The target is a helix-turn-helix protein from Burkholderiales, possibly a single domain of it: MATTPEVLVLPDGRMDRKNASKYLGNAPKTLAQWAVKGVGPRFIKRGRVWYFKEDLDHWLKAGAATSTAAARAMEAVQ

The starting binder is a nanobody (VHH): QVQLQESGGGLVQAGGSLRLSCAASGSTSSIYSMGWYRQAPGKEREFVAGINRIGNTDYADSVKGRFTISRDNAKNTVYLQMNSLKPEDTAVYYCAVDEREGGVLPPPGLLRGLYWGQGTQVTVSS

The site centers on a target loop running from G38 to R46, together with F52 and the helical residues K37, E54, D55 and H58. The binder's CDR2 hydrogen-bonds to the backbone of target K37 and G38, while its CDR3 follows the loop and reaches the helix bearing H58. Numbering is sequential along each chain, and all mutations are in the binder. Every structure and binding effect described here is computed, not measured.

## Design 1

In the presence of N56H, P106E and L114Q, predicted binding is diminished. In the starting design, N56 in CDR2 hydrogen-bonds to the backbone of target K37 and G38. In CDR3, P106 rests against target R42 and L114 grazes it. The mutant cannot be placed reliably, so the responsible change is unclear. The starting sequence remains the working design.

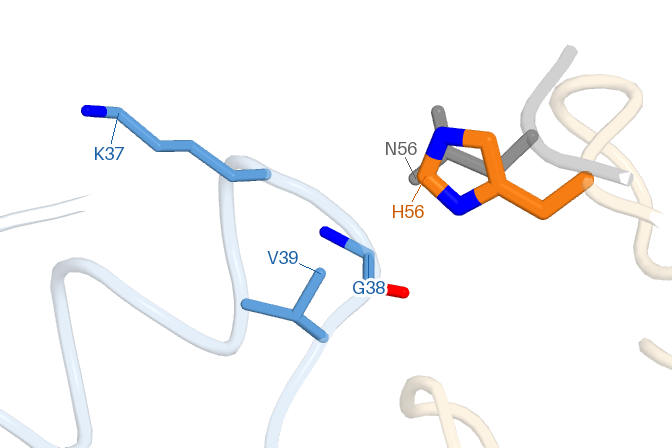
N56H near target K37, G38 and V39, with the old side chain gray, the new one orange and target residues blue. Only one of the repeated predictions is pictured each time, with dashes for its possible hydrogen bonds; the description keeps to bonds found in a majority of the models.

## Design 2

The modelled interface after G102K is much less stable. G102 in CDR3 forms a backbone-to-backbone hydrogen bond with target V39, and the lysine variant has no dependable binding mode. An approach this close probably leaves little room for a side chain.

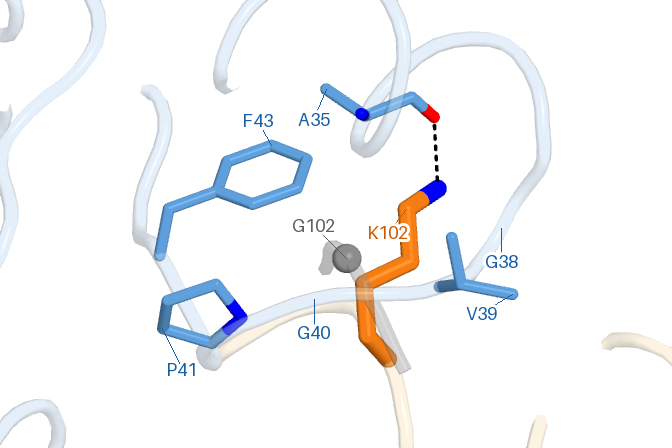
G102K beside target A35, G38 to P41, and F43.

## Design 3

Against the target, the R100L form is predicted to outperform the working design. R100 in CDR3 forms salt bridges with target E54 and D55 and lies against F43 and F52, but it also crowds the like-charged R42. Leucine gives up those bridges and nestles against target R42, F43 and I44. Relief of repulsion and a better nonpolar fit may explain the gain.

Binder I54 also picks up contact with target K37, and binder D98 and R112 make new contacts with R42, while the salt bridges from E99 to target R46 and from E101 to target K45 disappear. R100L is carried forward.

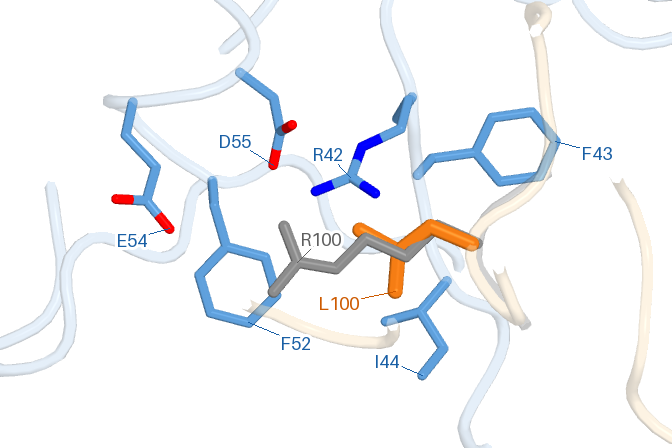
R100L among target R42, F43, I44, F52, E54 and D55.

## Design 4

With Y32G, computed binding is diminished. Y32 in CDR1 only brushes target G38, yet the glycine variant has no well-defined placement. So light a contact does not explain the loss; the ring may help support the binder's own loops.

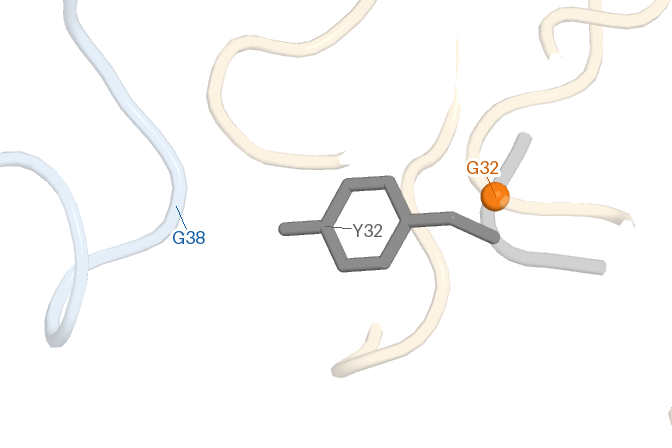
Y32G near target G38.

## Design 5

The predicted interface after I54R, E101R and L110W is far less stable. In the working design, I54 in CDR2 lies against target K37 and G38, E101 pairs with the backbone of target F43, and L110 in CDR3 covers target E54, D55 and H58. No reliable complex emerges for the mutant. An arginine beside target K37 could be repelled, but these changes are not tested individually.

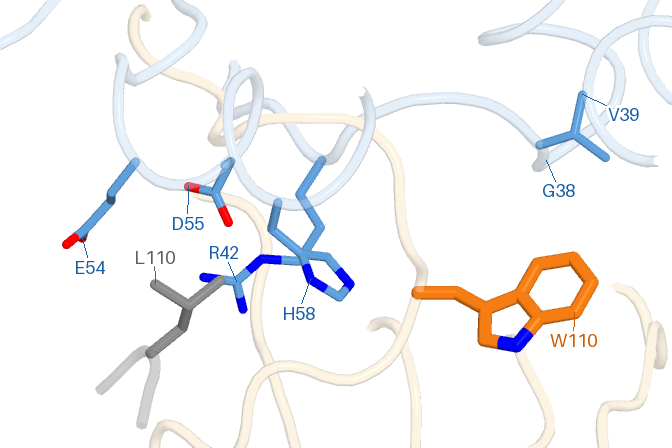
L110W, with the variant laid onto the earlier design's pose, near target R42, E54, D55 and H58.

## Design 6

The form carrying E101R, L105F and L110W is predicted to perform far better than the working design. R101 keeps the backbone bond to target F43 and lies along both F43 and K45. W110 presents a broader surface to the same target residues that leucine covered, E54, D55 and H58. Position 105, also in CDR3, has no persistent target contact before or after.

The binder's backbone bond from G102 to target V39 gives way to one from G103 to target G40. Binder V104 reaches target W59, and the bridge from E99 to target R46 returns. No single mutation can be credited, although the contrast with design 5 suggests that I54R is harmful, L105F is helpful, or both. All three mutations join the working design.

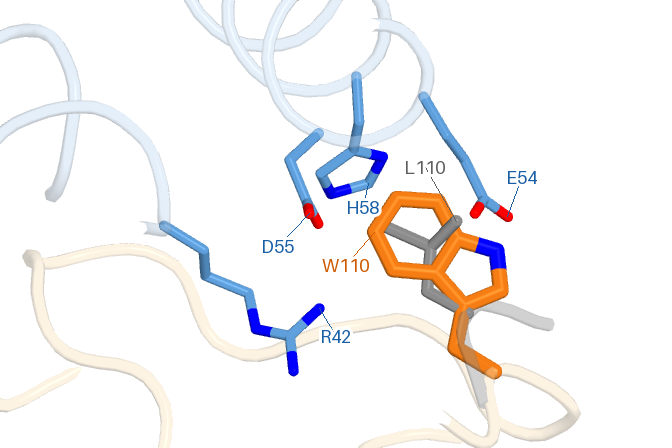
L110W beside target R42, E54, D55 and H58.

## Design 7

In the presence of Y32D, T57Q and W110Y, modelled binding is greatly diminished. Position 32 loses its faint contact with target A35 and G38, and position 57 in CDR2 loses a backbone hydrogen bond with target R72. Y110 hydrogen-bonds to the backbone of target E54 but no longer covers H58.

Binder V104 and F105 engage target H58 instead, while I54 leaves target G38 and the E99 salt bridge breaks. The smaller ring may fit the helix less well, though all three mutations could contribute.

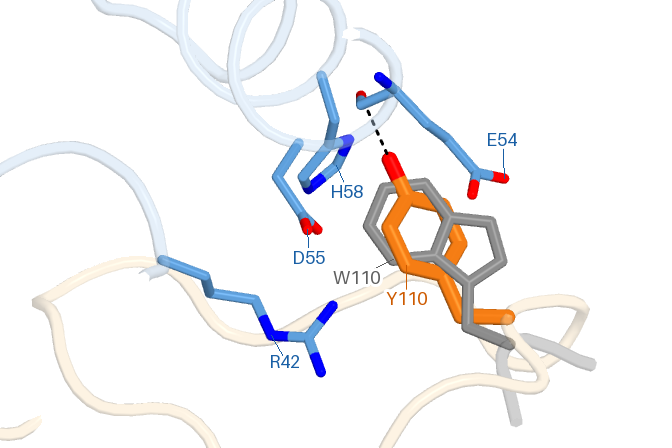
W110Y near target R42, E54, D55 and H58.

## Design 8

After N52Y, R101N and V104I, the interface is expected to be much less stable. Tyrosine at CDR2 position 52 loses the hydrogen bond to the backbone of target G38, and nearby binder N56 loses its bonds as well. N101 retains target F43 but not K45, and the E99 bridge is gone. I104 shifts from target R42 toward H58 and A69 while still touching W59. Detachment of the CDR2 asparagines is one plausible cause of the decline.

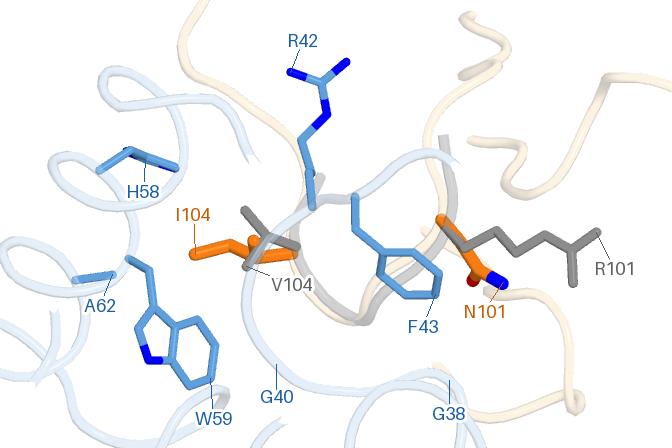
V104I and R101N near target G40, R42, F43, H58 and W59.

## Design 9

The T57D, P106E and R112D form is predicted to perform far worse than the working design. R112 in CDR3 normally forms a salt bridge with target E54, lies against F52 and makes a backbone hydrogen bond with R42. Aspartate would put a negative charge near that glutamate. The contacts of T57 with target R72 and of P106 with target R42 are also at stake, and the mutant's placement is too uncertain to separate these effects.

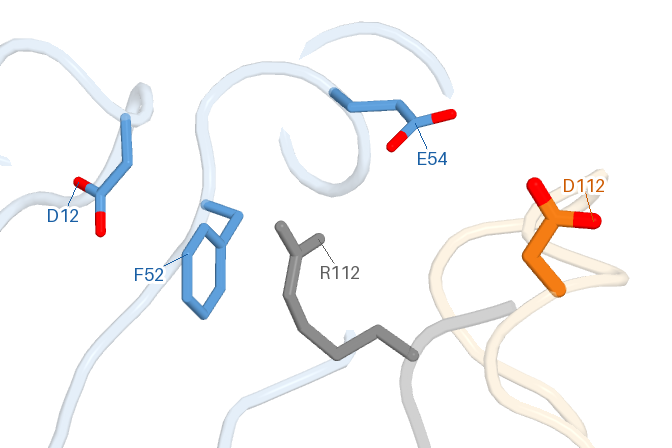
R112D, with the variant laid onto the earlier design's pose, near target D12, F52 and E54.

## Design 10

With G102N, predicted binding is sharply diminished, and the binder has no dependable position on the target. G102 now skims target G38 through P41 and F43. Since a modest neutral side chain fares poorly, as lysine did, the likely requirement is glycine's small size or backbone flexibility.

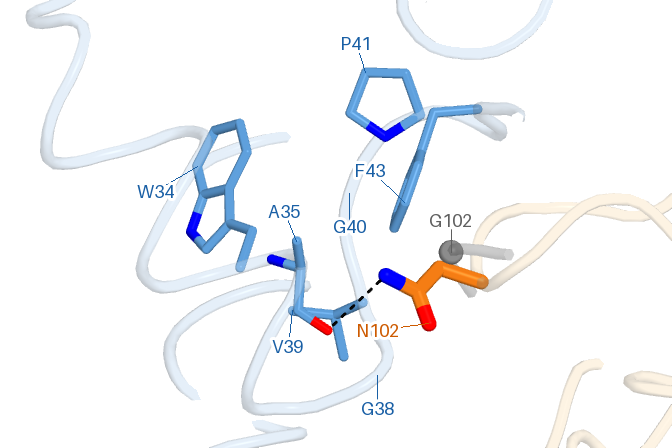
G102N beside target W34, A35, G38 to P41, and F43.

## Design 11

The computed interface after N56S, R101D and W110L is far less stable. The shorter S56 loses the bonds to the backbone of target K37 and G38. D101 holds target F43 but leaves K45, despite their opposite charges, and L110 keeps target E54 and H58 but not D55. A new bond from binder R53 to the backbone of target A35 evidently does not offset these combined losses.

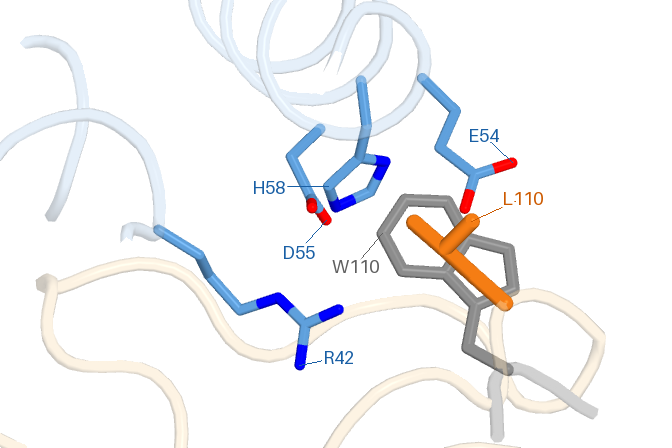
W110L near target R42, E54, D55 and H58.

## Design 12

Against the target, the Y32P, R101W and L114F form is expected to perform far worse than the working design. W101 preserves arginine's contacts with target F43 and K45, and F114 grazes target R42 as leucine did. P32 loses its light touch on target A35 and G38.

Binder L111 gains contact with target R42 and E54, but binder I54 and N56 both lose target G38, and the E99 bridge breaks. This would fit a supporting role for Y32, although its effect is not isolated here.

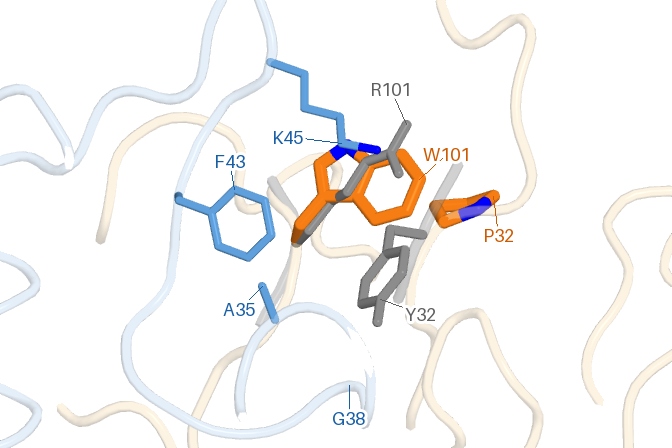
R101W and Y32P near target A35, G38, F43 and K45.

## Design 13

In the presence of L100F, predicted binding is enhanced. Phenylalanine keeps leucine's contacts with target R42, F43 and I44 and extends to F52. The ring appears to fill this largely nonpolar patch more completely, recovering a contact that the original arginine made without restoring its positive charge. L100F enters the working design.

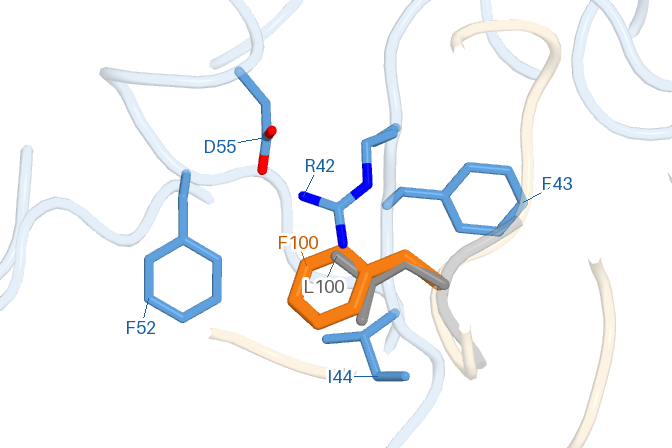
L100F among target R42, F43, I44, F52 and D55.

## Design 14

The modelled interface after N52L, E99D and G103S is much less stable, with no reliable binding mode. Leucine cannot make the side-chain hydrogen bond that N52 offers the backbone of target G38. Aspartate shortens the reach of position 99 toward target R46, and serine adds bulk where G103 pairs with the backbone of target G40. Any of these could contribute.

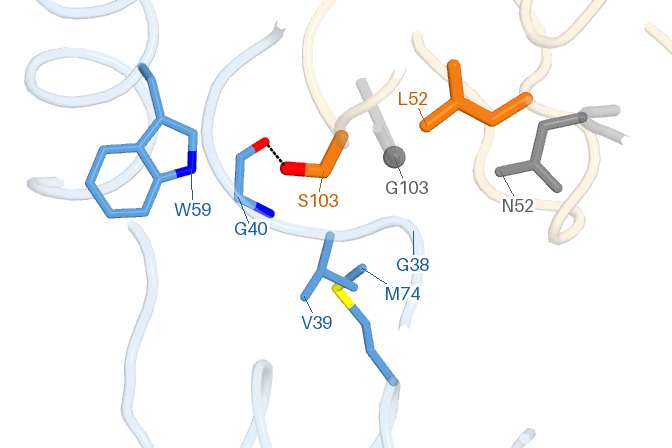
G103S and N52L near target G38, V39, G40, W59 and M74.

## Design 15

The N52V, G102L and P106S form is predicted to fare far worse than the working design, and its placement is unresolved. The mutations remove the amide that bonds to target G38, enlarge the glycine that skims the target loop, and replace the proline against target R42. Given designs 2 and 10, G102L alone might account for the result.

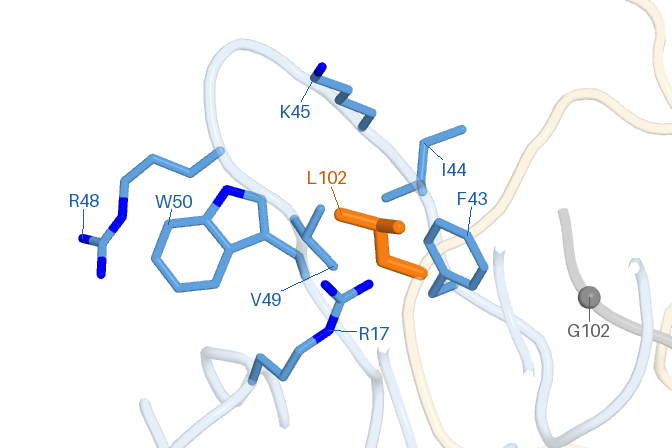
G102L, with the variant laid onto the earlier design's pose, shown with target R17, F43, I44, K45 and R48 to W50.

## Design 16

With P106K, computed binding is diminished. Lysine does not maintain proline's contact with target R42. Binder V104 also leaves target W59, and W110 loses the hydrogen bond it makes to target D55 in the working design. Repulsion from R42 is possible, but these wider losses suggest a change in CDR3 shape.

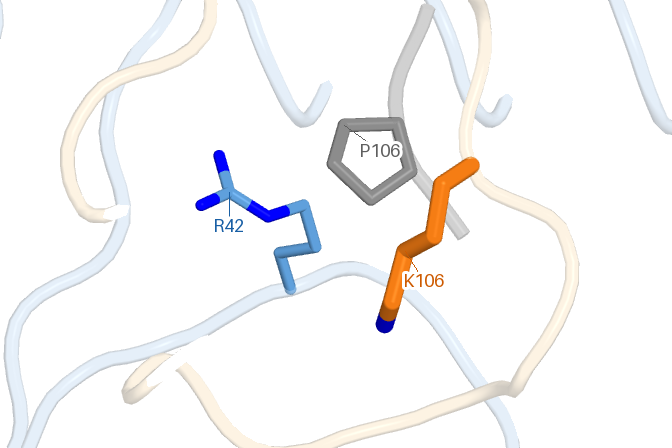
P106K near target R42.

## Design 17

The interface after P106I is predicted to be less stable. Isoleucine likewise loses target R42, and binder V104 again parts from target W59. Because this side chain is uncharged and nonpolar, the common cause is more likely the removal of proline's ring, which constrains the loop backbone.

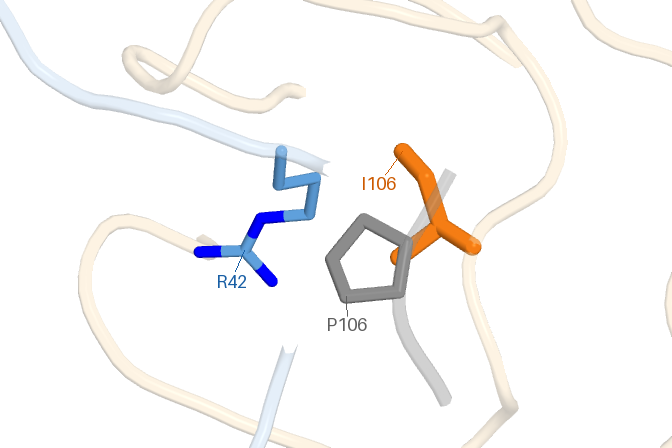
P106I near target R42.

## Design 18

Against the target, the V104F form performs worse than the working design in the predictions. Valine touches target W59, whereas phenylalanine also reaches P41, R42, D55 and H58. The added contacts do not explain the decline, though a bulky ring may be awkward to accommodate here.

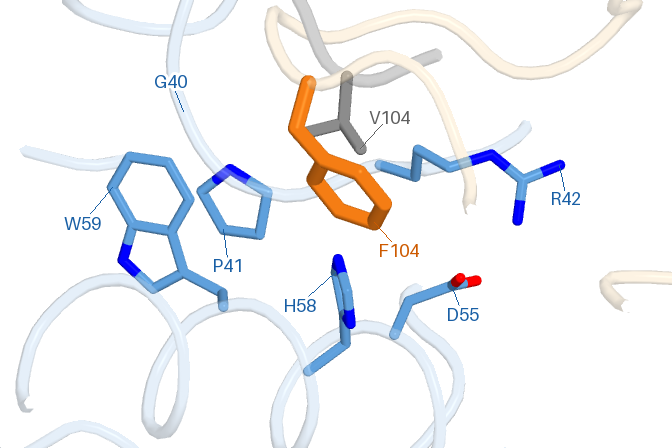
V104F among target G40, P41, R42, D55, H58 and W59.

## Design 19

In the presence of R101L, predicted binding is diminished. Leucine retains both the backbone bond and the side-chain contact with target F43. Elsewhere, binder I54 loses target K37 and W110 loses its bond to target D55. The backbone pairing survives varied side chains, so the local contacts leave arginine's advantage unexplained.

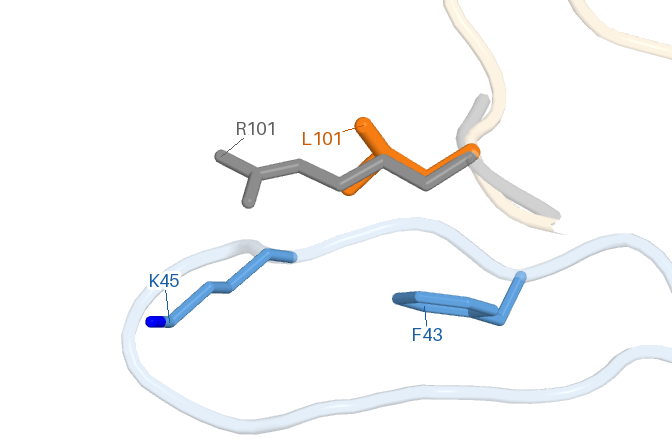
R101L beside target F43 and K45.

## Final design and target preferences

Design 13 is the best overall, carrying R100F, E101R, L105F and L110W relative to the start. Its predicted binding is far better than that of the starting nanobody, and its interface is modelled with confidence.

Its sequence is: QVQLQESGGGLVQAGGSLRLSCAASGSTSSIYSMGWYRQAPGKEREFVAGINRIGNTDYADSVKGRFTISRDNAKNTVYLQMNSLKPEDTAVYYCAVDEFRGGVFPPPGWLRGLYWGQGTQVTVSS

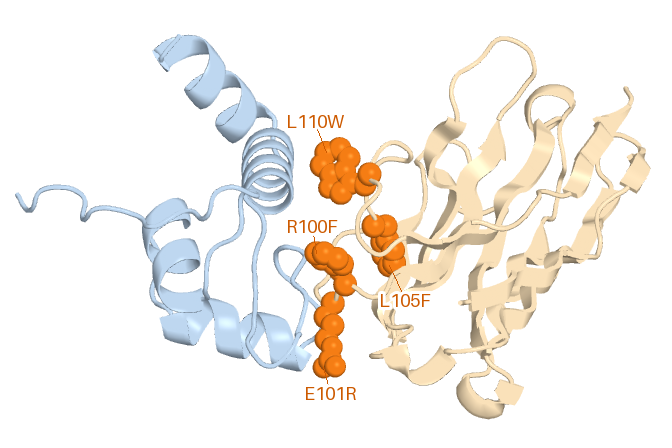
The final complex, with the target pale blue, the binder pale orange and side chains that differ from the start as orange spheres.

The predictions favor a large uncharged side chain at binder position 100, with phenylalanine the best of those tried against target R42, F43, I44 and F52. They also favor arginine at 101, a compact valine at 104 against target W59, and proline at 106 against target R42. W110 covers target E54 and H58 and bonds to D55, but it and F105 are supported only as part of a combination.

Backbone recognition carries much of the remaining modelled interface. Binder N52 and N56 bond to the target's K37–G38 segment, with I54 alongside, while positions 101 and 103 pair with target F43 and G40. Glycine at 102 appears essential to this close approach. At the edges, binder D98, E99 and R112 supply charges complementary to target R42, R46 and E54, respectively.

The predictions argue against a side chain at 102, a bulky ring at 104, a positive charge at 100, and removal of Y32 or P106. Replacing the CDR2 asparagines or R112 also looks unfavorable, although those changes appear only alongside others. Extra contacts and salt bridges do not by themselves ensure better predicted binding: the favored side chains fit the target's surface while preserving the close backbone pairing.